User: A tryptophan sits in one of the loops lining this site on a Panacea domain-containing protein from Adlercreutzia. What suits a minibinder here?

Target: MANIFDVAEFILNDLDTSSTMKLQKIIFYSHAYHLVHYGSPLVNSRVEAWANGPVFPELFSKHRHSFVVAHGHFAPYAPGEKLTTSEVVSIRRALQAFRSKTGSELSELTHSEVPWVKAREGLSPSARSHNEITNAAIRSFYAVGTGANPLFAAR

Starting binder: SLEEELEKAGEELEELYLSLDDEDKDKFEELFNRVVDDFIKEYKVDKEDAKEMRNFLWFAYIEEAMSEQ

Backbone model:
């Protein structure tokens, strides 16, 4: 299990820069991949169902008003711990699937998927929510490979 | 820069939201969208960037300010 700020810095080392919305979604999908393929969480951080898709509030607190972040942005908060092989594979698979997508395209993808939809049930599209997207909900949905998600599409 | 103007717009939108009473806060999304439409037009933001900027402004400045919905 990795620290979310080490994960964020690993992704930014590959992308150089990213919109903060895209970064949030790439970490979410890396976390989903690790849950499905390795049976354990990538990060210990809570995931909430916000209006524009899944968000890690711990990460948000360190990029709050930044539209774009560059490699190094999270270094002051990162322990600097080496990622394991399964953690690196999970992140690289998410990057391979999504590096060409915008944060808004990824947000729209999450809007079509049960983990976010279920956590938002009964809420207006713009409502504030602290509702958790649980690891169990994430694993259940993505394990069966439903929908048009290129990271999980072969099911 | 465009990014500095975006941050300024976000701060102004947050301040406006927080200044409203509960009834007007419930209607804020309409006002938000009008202000953002004006920003997009003024700075000639292309269609793809405009979508992400609108979503970002809500995500970064308004959603957290709505704390007790």
């Amino acid at each position: 299990m990795a620290n979310i700020f080490d994960v964020a810095e690993f992704i930014l080392n590959d992308l150089d820069t990213s919109s903060t919305m895209k970064l949030q979604k790439i970490i979410f999908y890396s976390h989903a991949y690790h849950l499905v393929h390795y049976g354990s969480p990538l990060v210990n951080s809570r995931v909430e169902a916000w209006a524009n898709g899944p968000v890690f509030p711990e990460l948000f607190s360190k990029h709050r008003h930044s539209f774009v972040v560059a490699h190094g942005h999270f270094a002051p908060y990162a322990p600097g711990e080496k990622l394991t092989t399964s953690e690196v594979v999970s992140i690289r698979r998410a990057l391979q699937a999504f590096r060409s997508k915008t944060g808004s395209e990824l947000s729209e993808l999450t809007h079509s998927e049960v983990p976010w939809v279920k956590a938002r049930e009964g809420l207006s599209p713009s409502a504030r929510s602290h509702n958790e997207i649980t690891n169990a909900a994430i694993r259940s949905f993505y394990a069966v490979g439903t929908g048009a998600n290129p990271l999980f599409a072969a099911r | 820069s465009l990014e500095e103007e975006l941050e300024k717009a976000g701060e102004e939108l947050e301040e406006l939201y927080l200044s409203l009473d509960d009834e007007d806060k419930d209607k804020f999304e309409e006002l938000f969208n009008r202000v953002v439409d004006d920003f997009i037009k003024e700075y000639k933001v292309d269609k793809e960037d405009a979508k992400e900027m609108r979503n970002f402004l809500w995500f970064a400045y308004i959603e957290e300010a709505m704390s007790e919905q």

Reply: The structures and binding effects, however plausible, are computed rather than measured. Each candidate is compared with the parent, the best design so far.

User: Binder Glu63 touches target Trp50, Ala51 and Arg128, while Glu64 salt-bridges target Arg64. What is the impact of E63K with E64D?

Reply: Predicted binding falls sharply, with no reliable pose. Reversing a charge beside target Arg128 may cause repulsion.

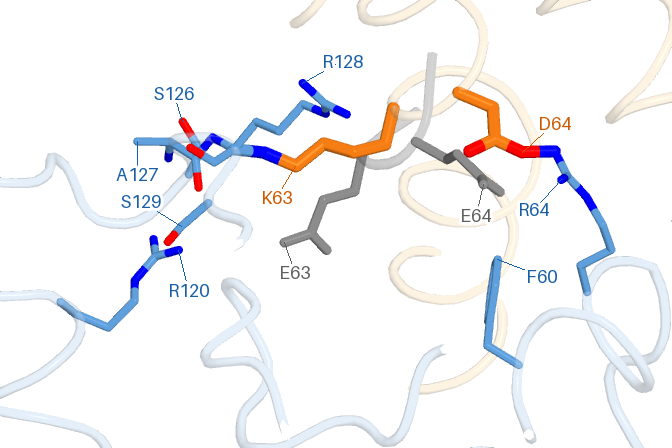
E63K and E64D near target Arg64 and Arg128, with old side chains gray, new ones orange and target residues blue. These views use one predicted model apiece and draw its polar contacts as dashes; the text follows the consensus of the predictions, so the two can differ.

User: Binder Asn55 touches target Met21, Asn52 and Ser104; Glu64 touches target Phe60 and Arg64. Does N55D with E64P impair binding?

Reply: No, predicted binding improves, making this the parent. Asp55 keeps the hydrogen bonds; Pro64 loses the salt bridge but keeps the packing. Its ring may suit target Phe60.

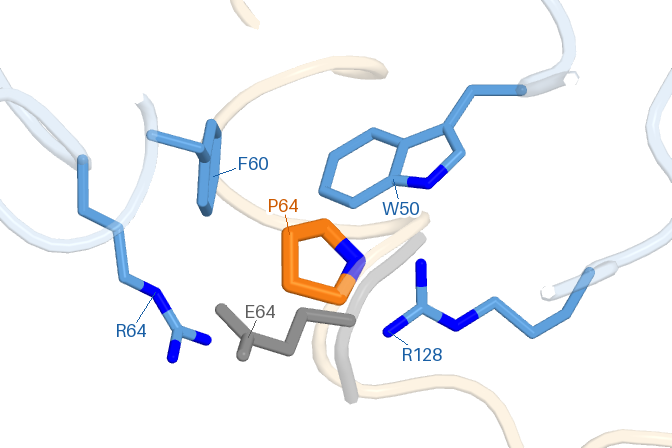
E64P beside target Trp50, Phe60 and Arg64.

User: Binder Asp55 hydrogen-bonds to target Ser104, and Ser67 grazes target Arg128. Does D55N with S67D weaken or strengthen binding?

Reply: Neither; predicted binding is about steady, so the parent stays. Asp67 salt-bridges target Arg128, but contacts elsewhere disappear. Tolerating the reversal hints that proline drove the earlier gain.

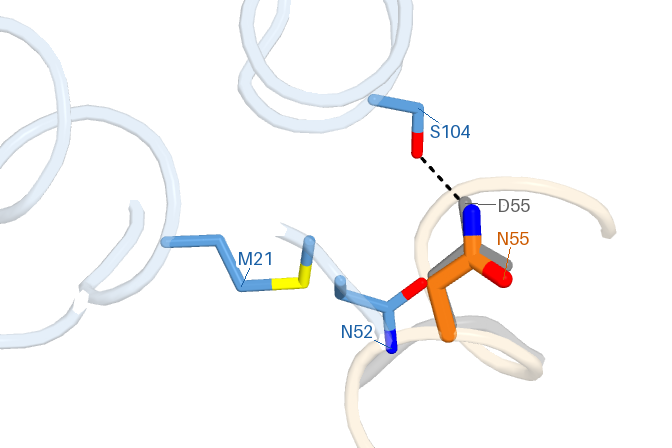
D55N beside target Met21, Asn52 and Ser104.

User: Binder Glu52 hydrogen-bonds to target Thr102, Gly103 and Ser104; Phe56 rests against target Ser66 and Phe67. What do E52D and F56M do?

Reply: Modelled binding decreases. Asp52 reaches only target Ser104, while Met56 meets target Met21 and Phe67. Shorter reach or lost aromatic packing could be responsible.

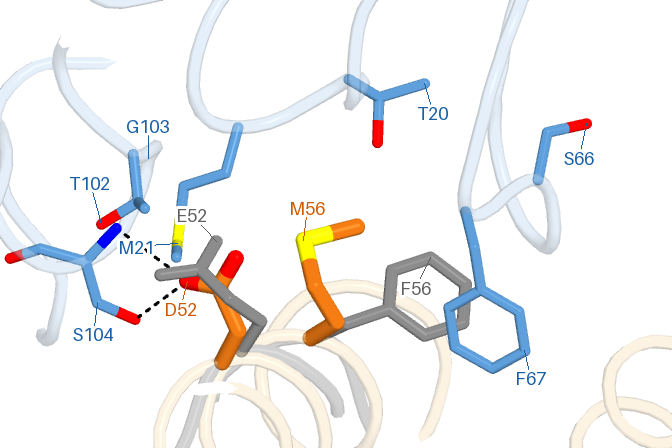
E52D and F56M near target Met21, Phe67 and Ser104.

User: Binder Glu3 grazes target Phe67, Glu5 has no lasting contact, and Glu68 touches target Arg128 and His130. Do E3T, E5R and E68Y impair binding?

Reply: No, computed binding improves, and all three carry forward. Thr3 packs against target Phe67; Tyr68 lies along target Arg128, Ser129 and His130, hydrogen-bonding to the arginine. Fuller loop coverage may help, though no swap is isolated.

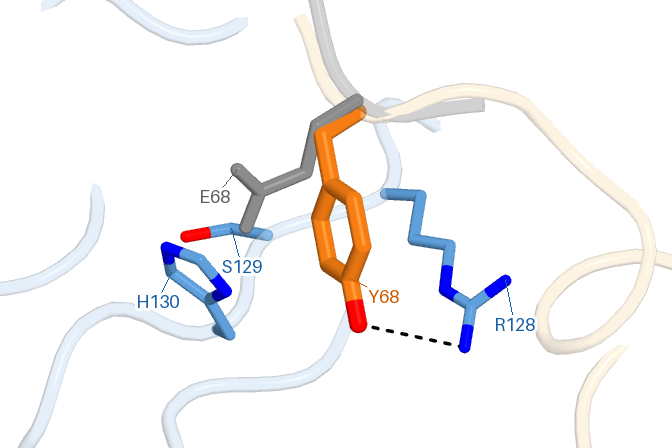
E68Y beside target Arg128, Ser129 and His130.

User: Binder Glu48 and Glu52 both touch target Thr102, the former near target Glu105. Does E48K with E52D weaken or strengthen binding?

Reply: Neither, by prediction; the parent stays. Both still touch target Thr102, and Asp52 bonds to target Ser104. Either aspartate suffices, or relieving repulsion from target Glu105 offsets its cost.

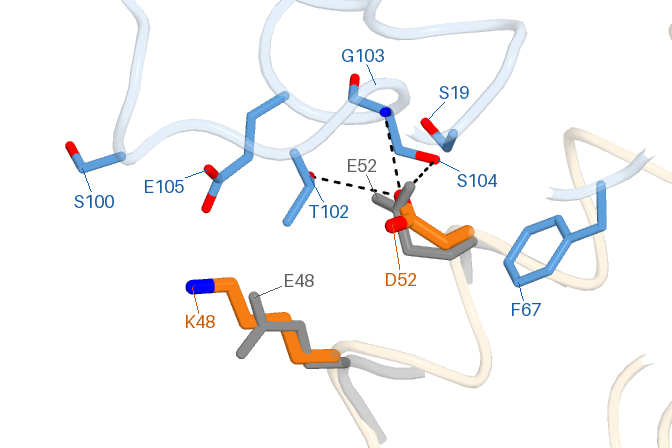
E48K and E52D near target Thr102, Ser104 and Glu105.

User: Binder Glu7 bonds to target Phe67's backbone; Phe56 spans target His65 to Phe67. How do E7H and F56T affect binding?

Reply: Predicted strength decreases. Both new residues touch target Phe67, but Thr56 misses target His65 and Ser66, probably being too small.

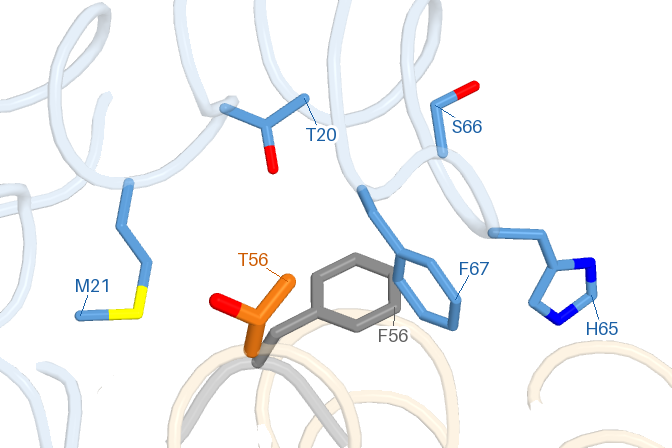
F56T beside target His65, Ser66 and Phe67.

User: Binder Glu52 bonds to the backbone of target Gly103 and Ser104; Ala65 skims target Arg128. Do E52P and A65H impair binding?

Reply: Yes, severely, in the prediction. Binder His65 bonds to target Arg64, but Pro52 merely rests against target Ser104. Proline forfeits glutamate's hydrogen bonds and may distort the helix.

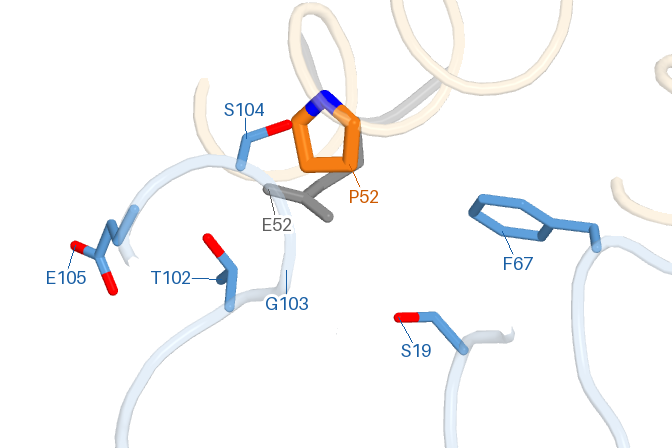
E52P near target Thr102, Gly103 and Ser104.

User: Binder Ala60 contacts target His65, and Tyr68 lines the target's Arg128 loop. Do A60G and Y68E weaken or strengthen binding?

Reply: They greatly weaken predicted binding, leaving the pose uncertain. Glycine may loosen the helix, while glutamate gives up aromatic surface.

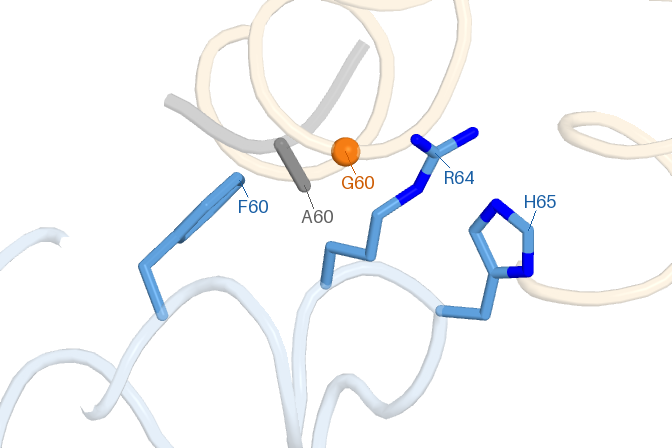
A60G near target Phe60, Arg64 and His65.

User: Binder Glu52 bonds to target Ser104, and Pro64 now touches target Trp50 and Phe60. What follows from E52R and P64V?

Reply: Computed binding drops steeply, without a dependable pose. Arginine cannot replace glutamate as a hydrogen-bond acceptor, a plausible cause, though valine may contribute.

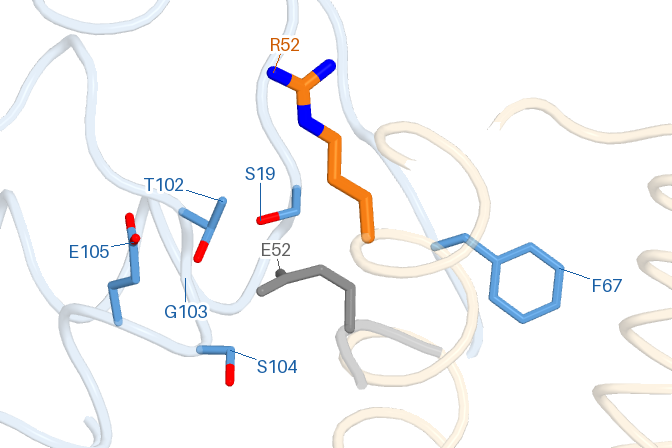
E52R near target Thr102, Gly103 and Ser104.

User: Binder Glu52, Tyr61 and Met66 contact target Ser104, His65 and Arg128, respectively. Do E52I, Y61E and M66N impair binding?

Reply: Yes, predicted binding is far poorer. With three contacts altered and no trustworthy pose, the cause is unresolved.

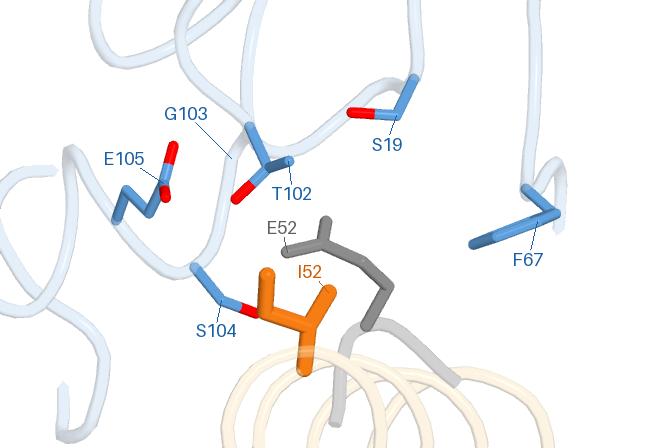
E52I overlaid on the parent's pose, near target Thr102 and Ser104.

User: Binder Phe59 nestles among target Met21, Trp50, Val55, Phe60 and His63; Glu52 bonds around target Gly103. Do E52L and F59Y weaken or strengthen binding?

Reply: They weaken modelled binding. Leu52 trades hydrogen bonds for packing; Tyr59 bonds to target Thr20 and Met21 but loses target Val55. Each swap may mismatch its surroundings in polarity.

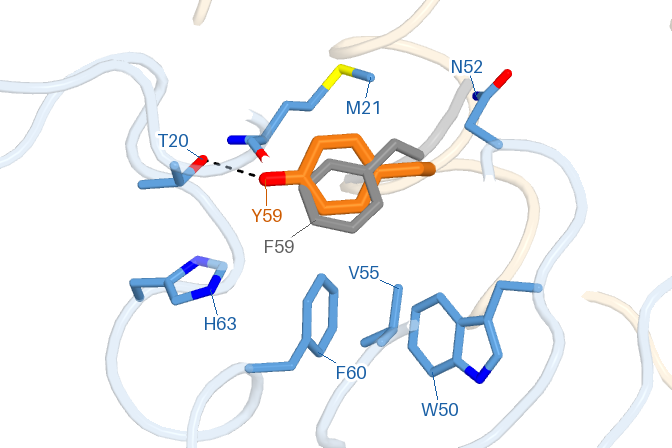
F59Y among target Thr20, Met21, Trp50 and Val55.

User: Binder Trp58 leans on target Ser126, and Pro64 on target Trp50 and Phe60. What is the impact of W58Y with P64E?

Reply: Expected binding decreases greatly. Tyr58 bonds to target Ser126's backbone; Glu64 regains the salt bridge to target Arg64 but loses target Trp50. Packing seems more valuable here than these polar contacts.

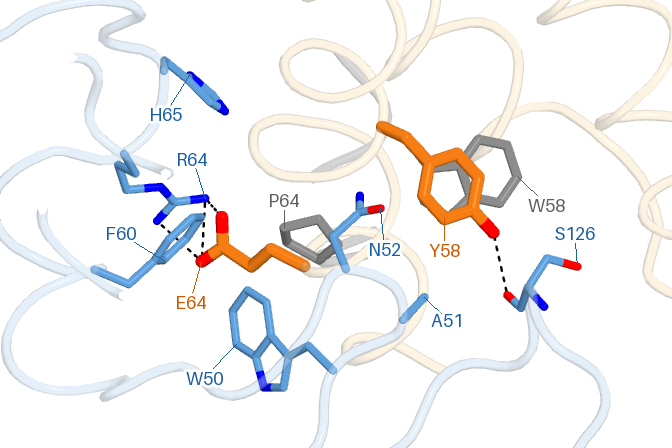
W58Y and P64E near target Trp50, Arg64 and Ser126.

User: Binder Glu63 bonds to target Ala51's backbone, and Ser67 brushes target Arg128. Do E63R and S67P impair binding?

Reply: Yes, the predicted loss is large, and no pose is convincing. Positive charge near target Arg128 is again suspect, although proline could also interfere.

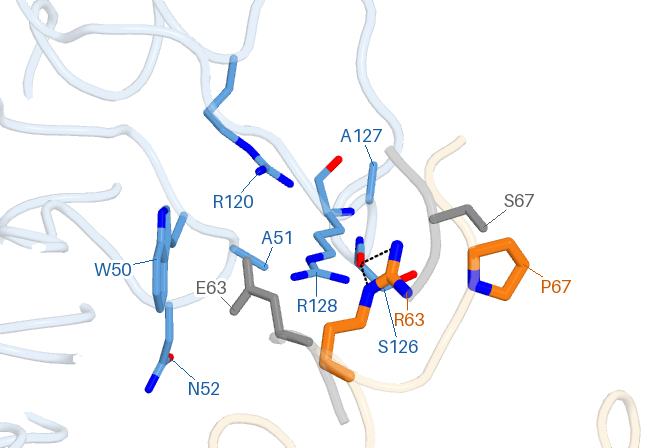
E63R and S67P near target Ala51, Arg120 and Arg128.

User: Binder Glu48, Asp55 and Glu63 touch target Thr102, Met21 and Ala51, respectively. Do E48L, D55P and E63A weaken or strengthen binding?

Reply: They weaken computed binding drastically, leaving placement uncertain. Alanine lacks the hydrogen-bonding carboxylate, and a mid-helix proline may bend the binding face.

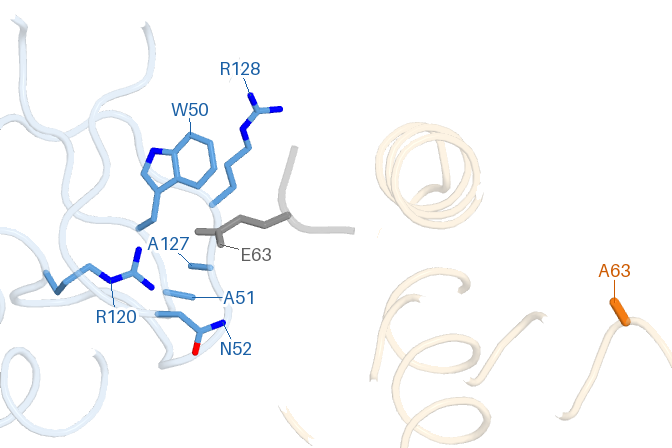
E63A overlaid on the parent's pose, near target Trp50, Ala51 and Arg128.

User: Binder Leu6 touches target Phe67; Gln69 contacts target Leu123, Ala127 and Arg128. What do L6R and Q69E do?

Reply: Predicted binding decreases. Arg6 retains target Phe67, but binder Thr3 and Glu7 lose it, and Glu69 makes no lasting contact. Loosening either end could explain this.

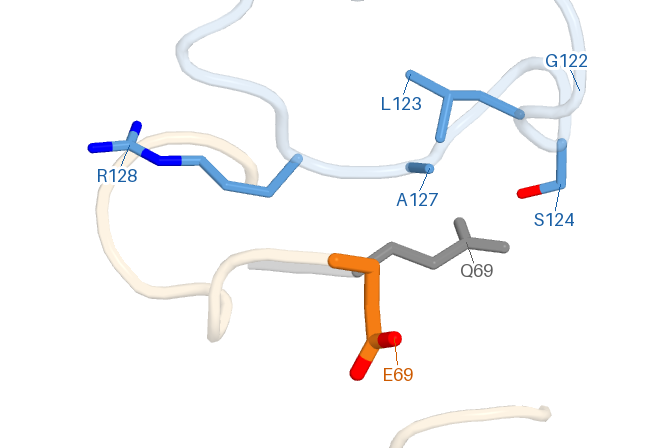
Q69E near target Leu123, Ala127 and Arg128.

User: Binder Phe59 fills the pocket beside target Trp50, and Tyr68 bonds to target Arg128. Do F59R and Y68W impair binding?

Reply: Yes, modelled binding suffers heavily, with no credible pose. Burying charge in a largely hydrophobic pocket is the likelier problem.

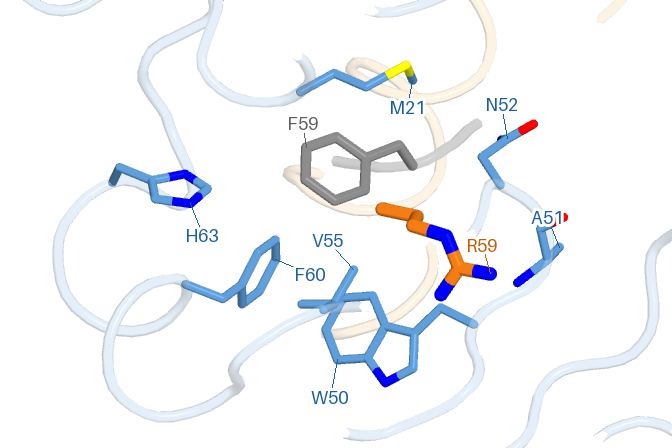
F59R among target Met21, Trp50, Val55 and Phe60.

User: Binder Glu14 and Tyr61 hydrogen-bond to target His65; Ala65 skims target Arg128. Do E14I, Y61F and A65L weaken or strengthen binding?

Reply: Neither; predicted binding holds roughly steady, and the parent stays. Phe61 still packs against target His65, while Ile14 and Leu65 make only glancing contact. Both hydrogen bonds appear dispensable.

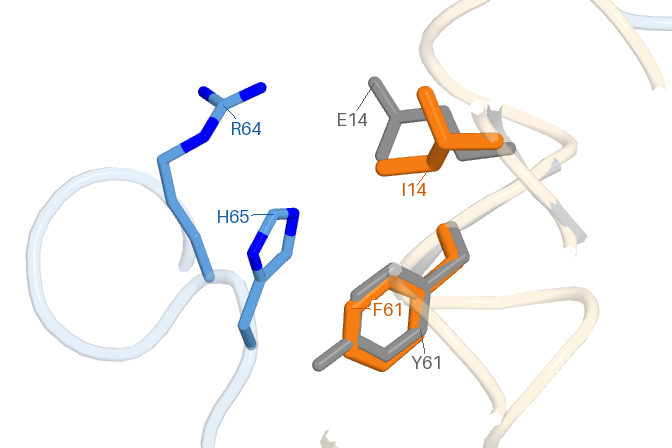
Y61F and E14I near target Arg64 and His65.

User: Which candidate is best overall?

Reply: The one carrying E3T, E5R, N55D, E64P and E68Y, predicted to bind far better than the start.

Final binder: SLTERLEKAGEELEELYLSLDDEDKDKFEELFNRVVDDFIKEYKVDKEDAKEMRDFLWFAYIEPAMSYQ

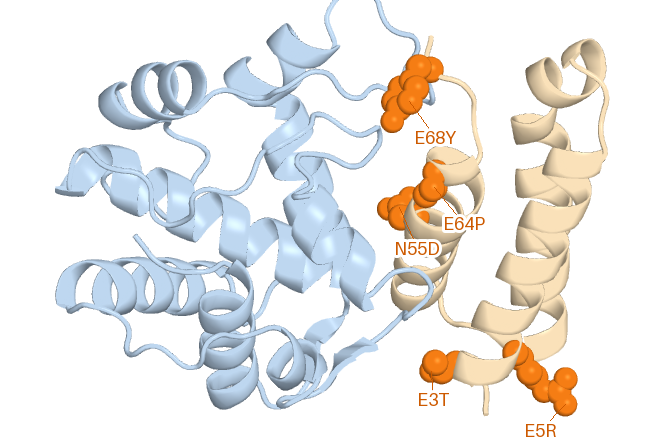
The final complex, with the target pale blue, the binder pale orange and changed side chains as orange spheres.

User: What does this target want from a binder?

Reply: The predictions favor an interface carried by the binder's third helix: Phe59 in the hydrophobic pocket, aromatic Phe56 against target Phe67, and acids at 52 and 63 accepting hydrogen bonds from the target backbone. They also favor binder Pro64 against target Trp50 and Phe60, with binder Tyr68 and Gln69 along the target's Arg128 loop.

They disfavor positive charge at binder positions 52, 59 and 63, proline at 52 or 55, and glycine at 60. Since every candidate combines swaps, these individual preferences remain inferences.